Nanobody mutations against an Aeromicrobium DUF551 domain-containing protein

Target sequence: MTPPPRIRPQHVWVNLSTVQHAPAVYPGVLVEWRPVVKGWEALCTWASPDGVVHTGWLPAARLKPASG

Starting nanobody sequence: QVQLQESGGGLVQAGGSLRLSCAASGGTSSINFMGWFRQAPGKEREFVAASQWSNGRTYYADSVRGRFTISRDNAKNTVYLEMNSLKPEDTAVYYCAALRFRYSPYDDDSARTFWGQGTQVTVSS

A model of the two together, with the target as the first chain:
């Protein structure tokens, strides 16, 4: 019997800021990593200010651990 | 900072095998991934293979799946790339890469990739 995989969600800030917009940093949860052709991405779920929940793969550079 | 030391490159005939090594030193406790990217002349650097440090999961680019095997020695912070059935199109400089992802209130580099200097792999026909 194979033990269930360990998933250790990590609280992160998701930075979607652009040059044209005020800082757009949202709370989120990082659940998985993957390498891609040119670097690293993580699967994250985050909430925007309008209350919509988003899920998607984001470049590592847009992510910051929220705490230890 | 994280320092990566590669070894094992060289010249090999098509169909042959090589084994690359990469040892990490410095602040290695926050490494998420260690693995390999490669860059052929005139092309952009591309992912080859990686091991995720927390869970041992391995990843491969489609072009090398079934021919290359990544493995690791946790005690030595080292990854190995065993390359079999080599083709001329595998000719490239192979770079060891490590992703560091850590919390720090005073560190602007929360997600940073460290690179080795590269080792040449040349596959002759």
């Amino acid at each position: 019997m194979t033990p269930p995989p360990r998933i250790r969600p990590q609280h992160v800030w998701v930075n979607l800021s652009t040059v044209q917009h005020a800082p757009a940093v949202y709370p989120g949860v990082l659940v998985e990593w993957r390498p891609v052709v040119k670097g690293w991405e993580a699967l994250c779920t985050w909430a925007s200010p309008d209350g919509v929940v988003h899920t998607g793969w984001l470049p590592a550079a847009r992510l910051k651990p929220a705490s230890g | 900072q994280v320092q990566l030391q590669e070894s094992g490159g060289g010249l090999v005939q098509a169909g042959g095998s090589l084994r690359l090594s990469c040892a990490a030193s410095g602040g290695t406790s926050s490494i998420n991934f260690m693995g390999w990217f490669r860059q052929a002349p005139g092309k952009e650097r591309e992912f080859v293979a990686a091991s995720q440090w927390s869970n041992g999961r391995t990843y491969y680019a489609d072009s090398v799946r079934g021919r290359f095997t990544i493995s690791r020695d946790n005690a030595k912070n080292t990854v190995y790339l065993e390359m079999n059935s080599l083709k001329p199109e595998d000719t490239a400089v192979y770079y060891c890469a490590a992703l560091r992802f850590r919390y720090s209130p005073y560190d602007d580099d929360s997600a940073r990739t460290f690179w080795g200097q590269g080792t040449q792999v040349t596959v002759s026909s």

The site lies mainly on the target's strands and an adjoining loop. The target's Trp33, Pro35 and Trp40 offer nonpolar surface, while its Glu32 and Lys38 form salt bridges with the nanobody's Arg57 and Glu44. The nanobody's CDR3 loop reaches across to the target's Val12, Leu30 and Leu63. Numbering runs sequentially along each chain, without an antibody scheme.

All structures here are models, and every verdict on binding is a prediction drawn from them, not a measurement. Each mutant is built from and compared with the reference, the best design so far, which at first is the starting nanobody. Mutations are always in the nanobody.

1. Q: What does Phe101 to Ile do to affinity for the target? A: It sharply reduces predicted affinity. In the reference, this CDR3 ring rests against the target's Gln10, Val12, Leu30, Trp33, Leu63 and Pro65. The mutant has no reliable pose from which to read contacts. Ile is also hydrophobic, but its smaller, branched shape probably cannot cover the same patch.

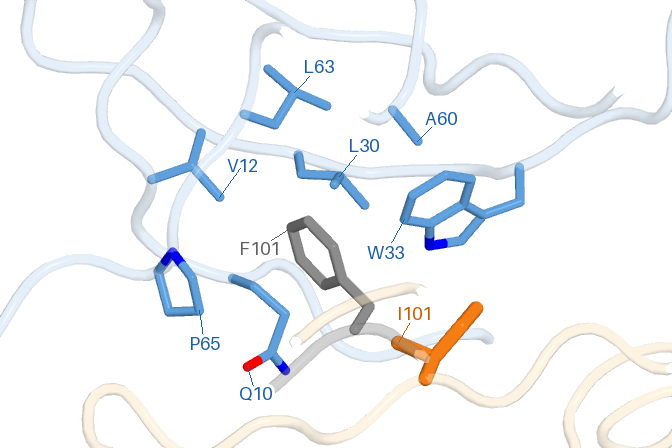
Phe101 to Ile near the target's Val12, Leu30 and Trp33, with the old side chain gray, the new one orange and target residues blue. The close-ups each come from a single predicted structure, whose polar contacts are dashed; a bond that most other predictions lack is treated as absent in the text.

2. Q: Does Ala97 to Phe cost us anything in binding? A: Yes, a great deal of predicted binding is lost. Ala97, at the base of CDR3, only grazes the target's Trp40. The mutant cannot be placed with confidence, perhaps because there is no room for a ring here.

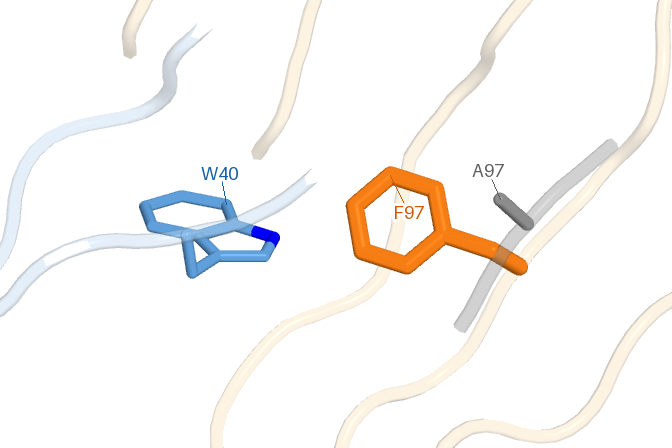
Ala97 to Phe beside the target's Trp40.

3. Q: Will Phe101 to Ile with Ala111 to Gly let the binder engage the target more strongly? A: No, far less strongly, by prediction. Ala111 in CDR3 sits against the target's Ala60, and Gly removes its methyl group. The mutant's pose is uncertain. Ile101 alone already gives a large loss, so we learn little about Gly111.

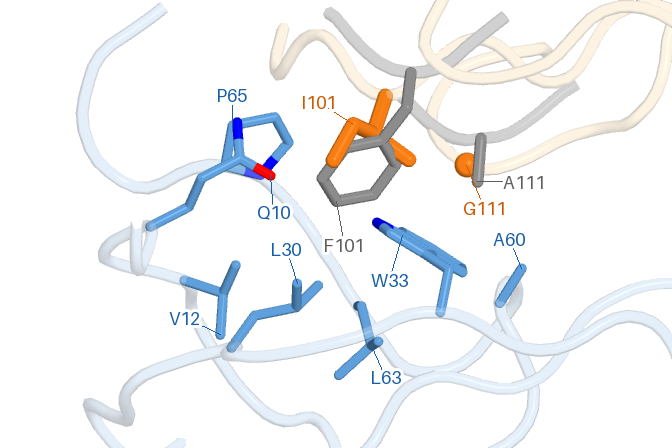
Phe101 to Ile and Ala111 to Gly, with the target's Val12, Trp33, Ala60 and Leu63.

4. Q: Is Arg102 to Trp with Ser110 to Asn an upgrade? A: No, it is a large predicted downgrade. In CDR3, Arg102 brushes the target's Pro65, and Ser110 lies against the target's Lys64. No dependable pose emerges. Losing a charge or adding bulk could matter, but the two mutations cannot be separated.

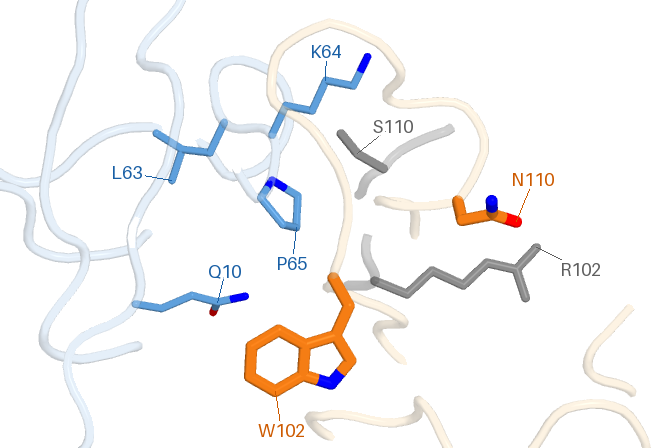
Arg102 to Trp and Ser110 to Asn, laid onto the reference pose near the target's Lys64 and Pro65.

5. Q: How does Tyr59 to Phe affect affinity? A: It leaves predicted affinity about the same. Either ring at this CDR2 position rests on the target's Pro35, which suggests that the hydroxyl adds little. With no clear gain, the reference keeps Tyr59.

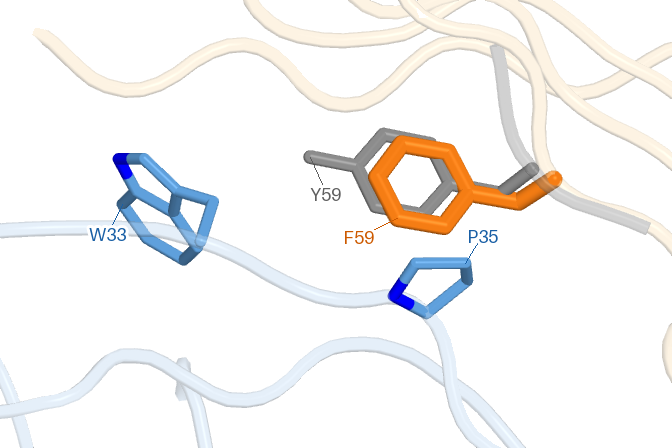
Tyr59 to Phe near the target's Trp33 and Pro35.

6. Q: Is there a cost to Leu99 to Val with Tyr103 to Trp? A: Yes, modeled binding falls steeply. In CDR3, Leu99 meets the target's Trp33 and Trp40, while Tyr103 lies along the target's Pro65, Ala66, Ser67 and Gly68. The mutant's placement is unresolved. Val may be too short to reach both tryptophans, though this pair cannot establish that.

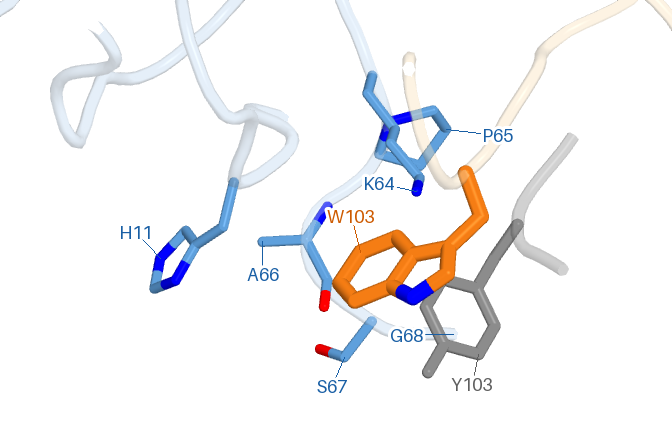
Tyr103 to Trp, laid onto the reference pose beside the target's Pro65 through Gly68.

7. Q: Will Tyr59 to Asp with Leu99 to Phe strengthen binding? A: No, binding is expected to weaken. Asp59 still touches the target's Pro35, and Phe99 keeps both target tryptophans and adds Ala60. The binder's Asp107 also gains a salt bridge to the target's Lys64. However, the binder's Phe33 loses the target's Arg34 and Pro35, and its Phe37 loses the target's Trp40. The losses appear to outweigh the gains, and either mutation could be responsible.

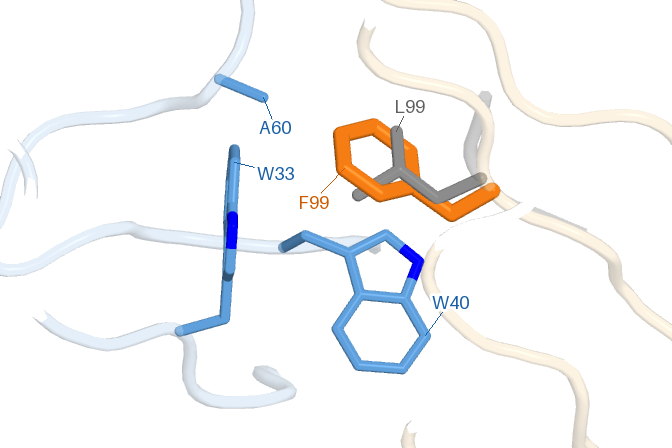
Leu99 to Phe among the target's Trp33, Trp40 and Ala60.

8. Q: Is Ala97 to Trp an upgrade? A: No, the model makes it a major downgrade. The largest side chain replaces a methyl group at the edge of the target's Trp40, and no trustworthy pose results. Together with Phe97, this suggests a space too tight for aromatic rings.

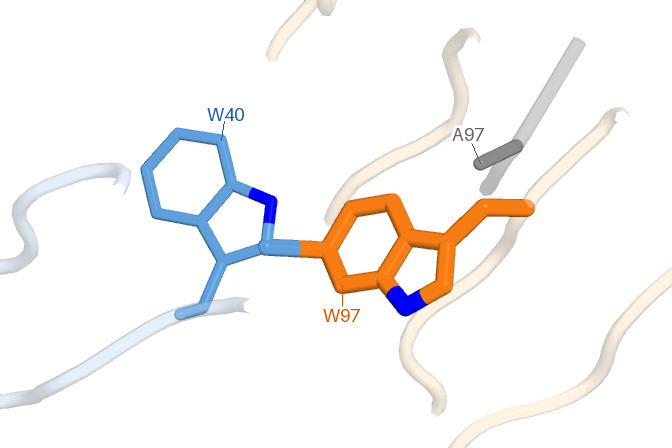
Ala97 to Trp next to the target's Trp40.

9. Q: What does Phe33 to Tyr do to affinity? A: It reduces computed affinity. This CDR1 ring contacts the target's Trp33, Arg34, Pro35 and Trp40. The mutant's pose is in doubt, but a plausible explanation is that the added hydroxyl crowds these largely nonpolar surroundings or finds no hydrogen-bond partner.

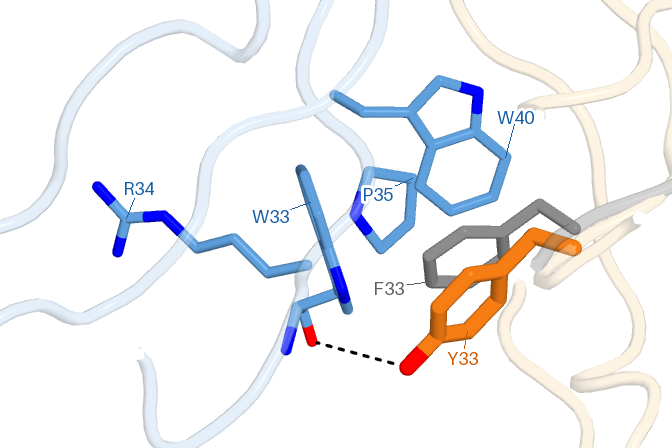
Phe33 to Tyr with the target's Trp33, Arg34, Pro35 and Trp40.

10. Q: Does Tyr59 to Phe with Phe101 to Tyr cost any binding? A: Yes, predicted binding drops. Phe59 stays on the target's Pro35. Tyr101 keeps the target's Gln10, Leu30, Trp33 and Pro65 but loses Val12 and Leu63. Since Phe59 alone is about neutral, Tyr101 is the likely cause, its hydroxyl perhaps displacing the ring from those aliphatic side chains.

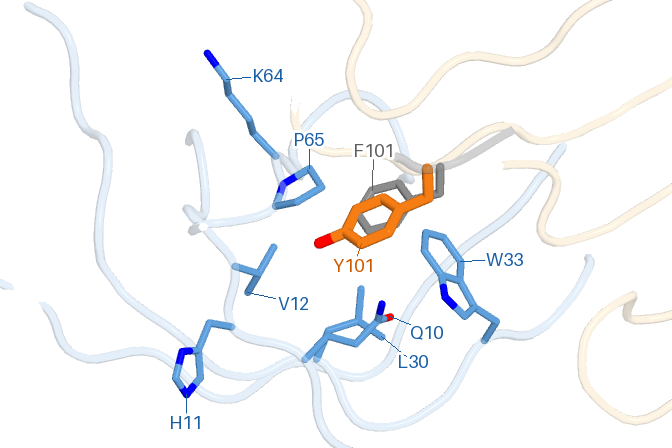
Phe101 to Tyr near the target's Gln10, Val12, Leu30, Trp33 and Pro65.

11. Q: Will Tyr103 to Leu with Thr113 to Phe give a tighter hold on the target? A: No, the predicted hold is much weaker. Thr113 in CDR3 hydrogen-bonds to the target's Trp40, which a Phe side chain cannot do in the same way. Leu103 replaces the ring along the target's Pro65 through Gly68. With no credible pose and two mutations, the hydrogen bond is only a suspect.

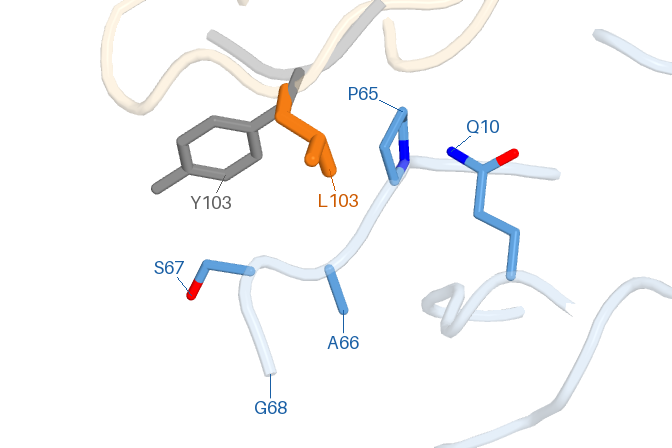
Tyr103 to Leu beside the target's Gln10 and Pro65 through Gly68.

12. Q: Is Leu99 to Ile with Phe101 to Gln an improvement? A: No, it is predicted to be far worse. Both original residues press against the target's Trp33, and the mutant cannot be positioned reliably. Ile moves a branch toward the backbone, while Gln brings a polar amide to a hydrophobic patch. Either might upset the fit.

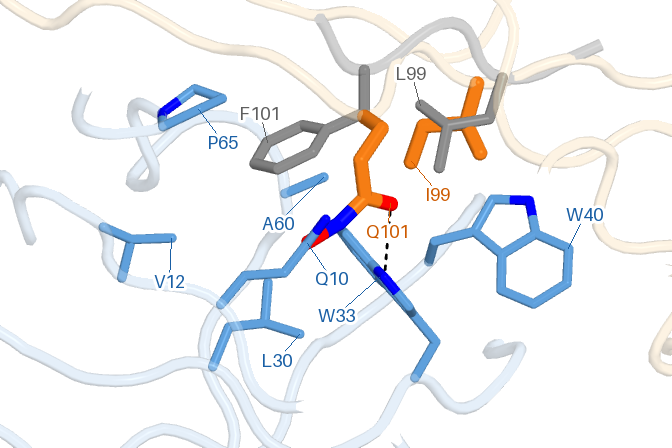
Leu99 to Ile and Phe101 to Gln, with the target's Val12, Leu30, Trp33 and Trp40.

13. Q: What happens to affinity with Phe101 to Asp? A: Modeled affinity falls, and the pose is uncertain. A short, charged side chain seems a poor match for the target's Val12, Leu30 and Leu63. The contacts do not explain why this loss is smaller than with Ile.

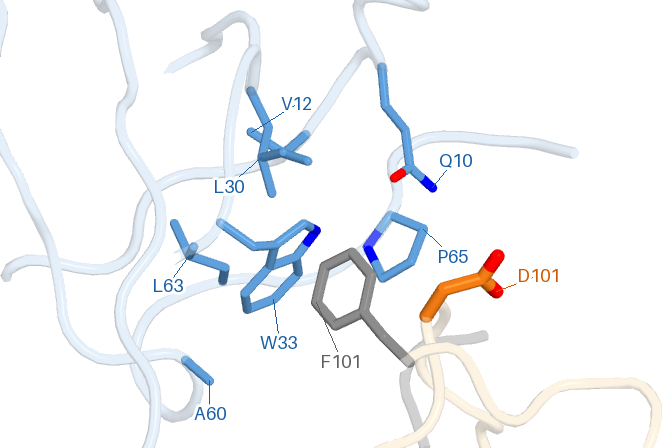
Phe101 to Asp, laid onto the reference pose near the target's Val12, Leu30, Trp33 and Leu63.

14. Q: Does Arg102 to Ser cost us anything? A: Yes, predicted binding is lost. Both side chains make only glancing contact with the target's Pro65. Farther away, the binder's Phe33 loses the target's Arg34 and Pro35, and its framework Phe47 no longer packs against the target's Val37. Arg102 may therefore help indirectly, by supporting the loop's shape or the binder's orientation.

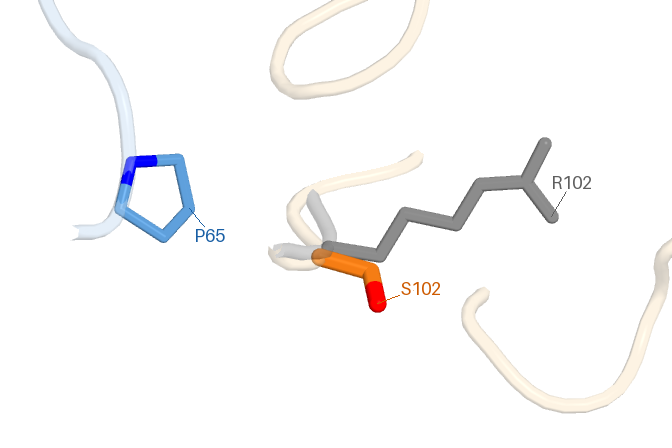
Arg102 to Ser beside the target's Pro65.

15. Q: Will Ala50 to Arg with Tyr103 to Arg let the binder engage more strongly? A: No, less strongly, according to the model. Ala50 in CDR2 sits against the target's Trp40, where a long, charged side chain may not fit. Arg103 replaces the ring beside the target's Pro65. The pose is unclear, and neither mutation can be singled out.

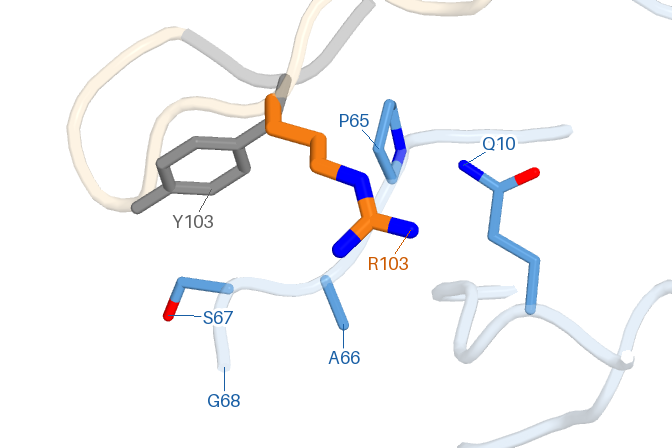
Tyr103 to Arg near the target's Gln10 and Pro65 through Gly68.

16. Q: Is Asn32 to Ile with Tyr103 to Trp an upgrade? A: Yes, a predicted upgrade, and it becomes the reference. In CDR1, Asn32 only skims the target's Trp33, whereas Ile32 packs against it. Trp103 keeps the target's Ser67 and Gly68 but loses Pro65 and Ala66, and the binder's Phe33 loses the target's Arg34. The new hydrophobic contact is a plausible source of the gain, although Ile32 is not tested alone. Trp103 also appears in mutant 6, which now points suspicion at Val99.

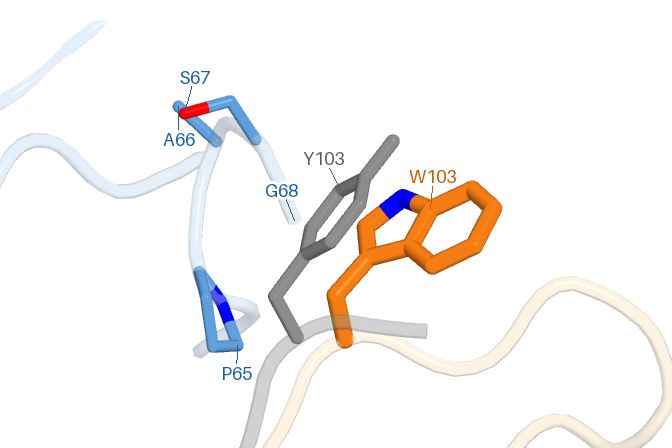
Tyr103 to Trp along the target's Pro65, Ala66, Ser67 and Gly68.

17. Q: What does Trp103 to Ala do to affinity? A: It raises predicted affinity, and this mutant, still carrying Ile32, becomes the reference. Ala103 gives up the target's Ser67 and Gly68 and just brushes Pro65, while the binder's Phe33 regains the target's Arg34. The big ring's contacts appear dispensable, and removing it may let the rest of the interface settle better.

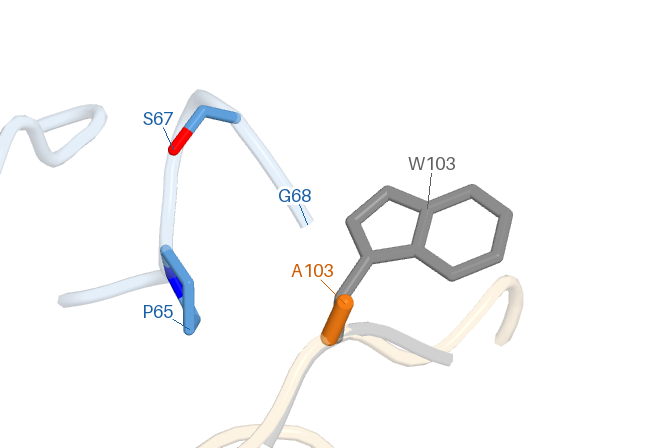
Trp103 to Ala with the target's Pro65, Ser67 and Gly68.

18. Q: Does Ala103 to Phe with Ser110 to Leu cost us any binding? A: Yes, the computed loss is large. Phe103 makes fuller contact with the target's Pro65, and Leu110 lies against the target's Lys64 as Ser did. However, the reference's salt bridge from the binder's Asp107 to that lysine disappears. Leu may crowd the charged pair, but the added ring could also contribute.

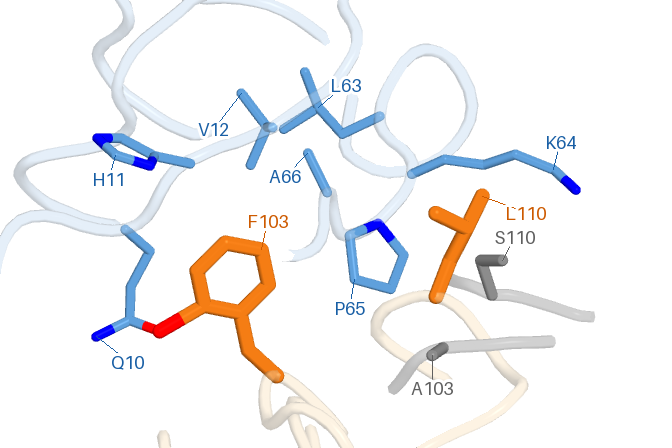
Ala103 to Phe and Ser110 to Leu near the target's Leu63, Lys64 and Pro65.

The best design is mutant 17, which differs from the start by Asn32 to Ile and Tyr103 to Ala. It is predicted to bind far better than the start, with moderate confidence in its modeled interface.

Final nanobody sequence: QVQLQESGGGLVQAGGSLRLSCAASGGTSSIIFMGWFRQAPGKEREFVAASQWSNGRTYYADSVRGRFTISRDNAKNTVYLEMNSLKPEDTAVYYCAALRFRASPYDDDSARTFWGQGTQVTVSS

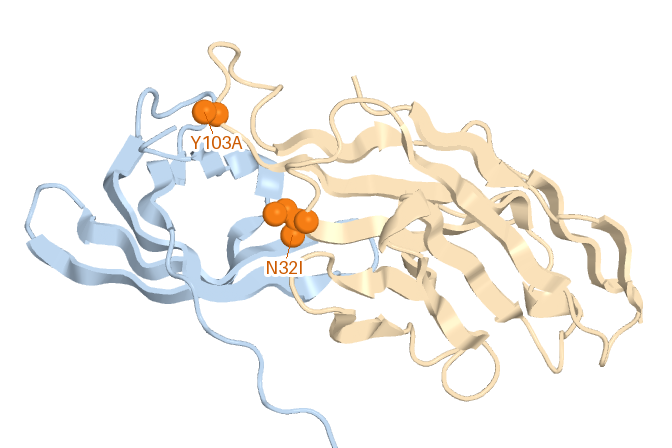
The whole final complex, with the target pale blue, the binder pale orange and the side chains that differ from the start as orange spheres.

What does this target want from a binder? The predictions favor closely fitted nonpolar side chains around its Trp33 and Trp40: the binder's Phe33, Leu99, Phe101 and probably Ile32. Phe101 also covers the target's Val12, Leu30 and Leu63, and every mutant replacing it fares worse. Even an added hydroxyl appears unwelcome at binder positions 33 and 101, whereas position 59 accepts Tyr or Phe against the target's Pro35.

Around that core, the favored model has salt bridges from the binder's Glu44, Arg57 and Asp107 to the target's Lys38, Glu32 and Lys64, respectively. The binder's Thr113 hydrogen-bonds to the target's Trp40, and its Phe47 makes a backbone hydrogen bond to the target's Val37. None of these is tested in isolation.

Elsewhere on the binder, the predictions favor Ala over Trp at 103, Arg over Ser at 102, and no aromatic ring at 97. Keeping Ala50 and Ser110 small also looks prudent, though that evidence comes only from double mutants. Above all, they disfavor bulk that gains a local contact while the packing or salt bridges elsewhere give way.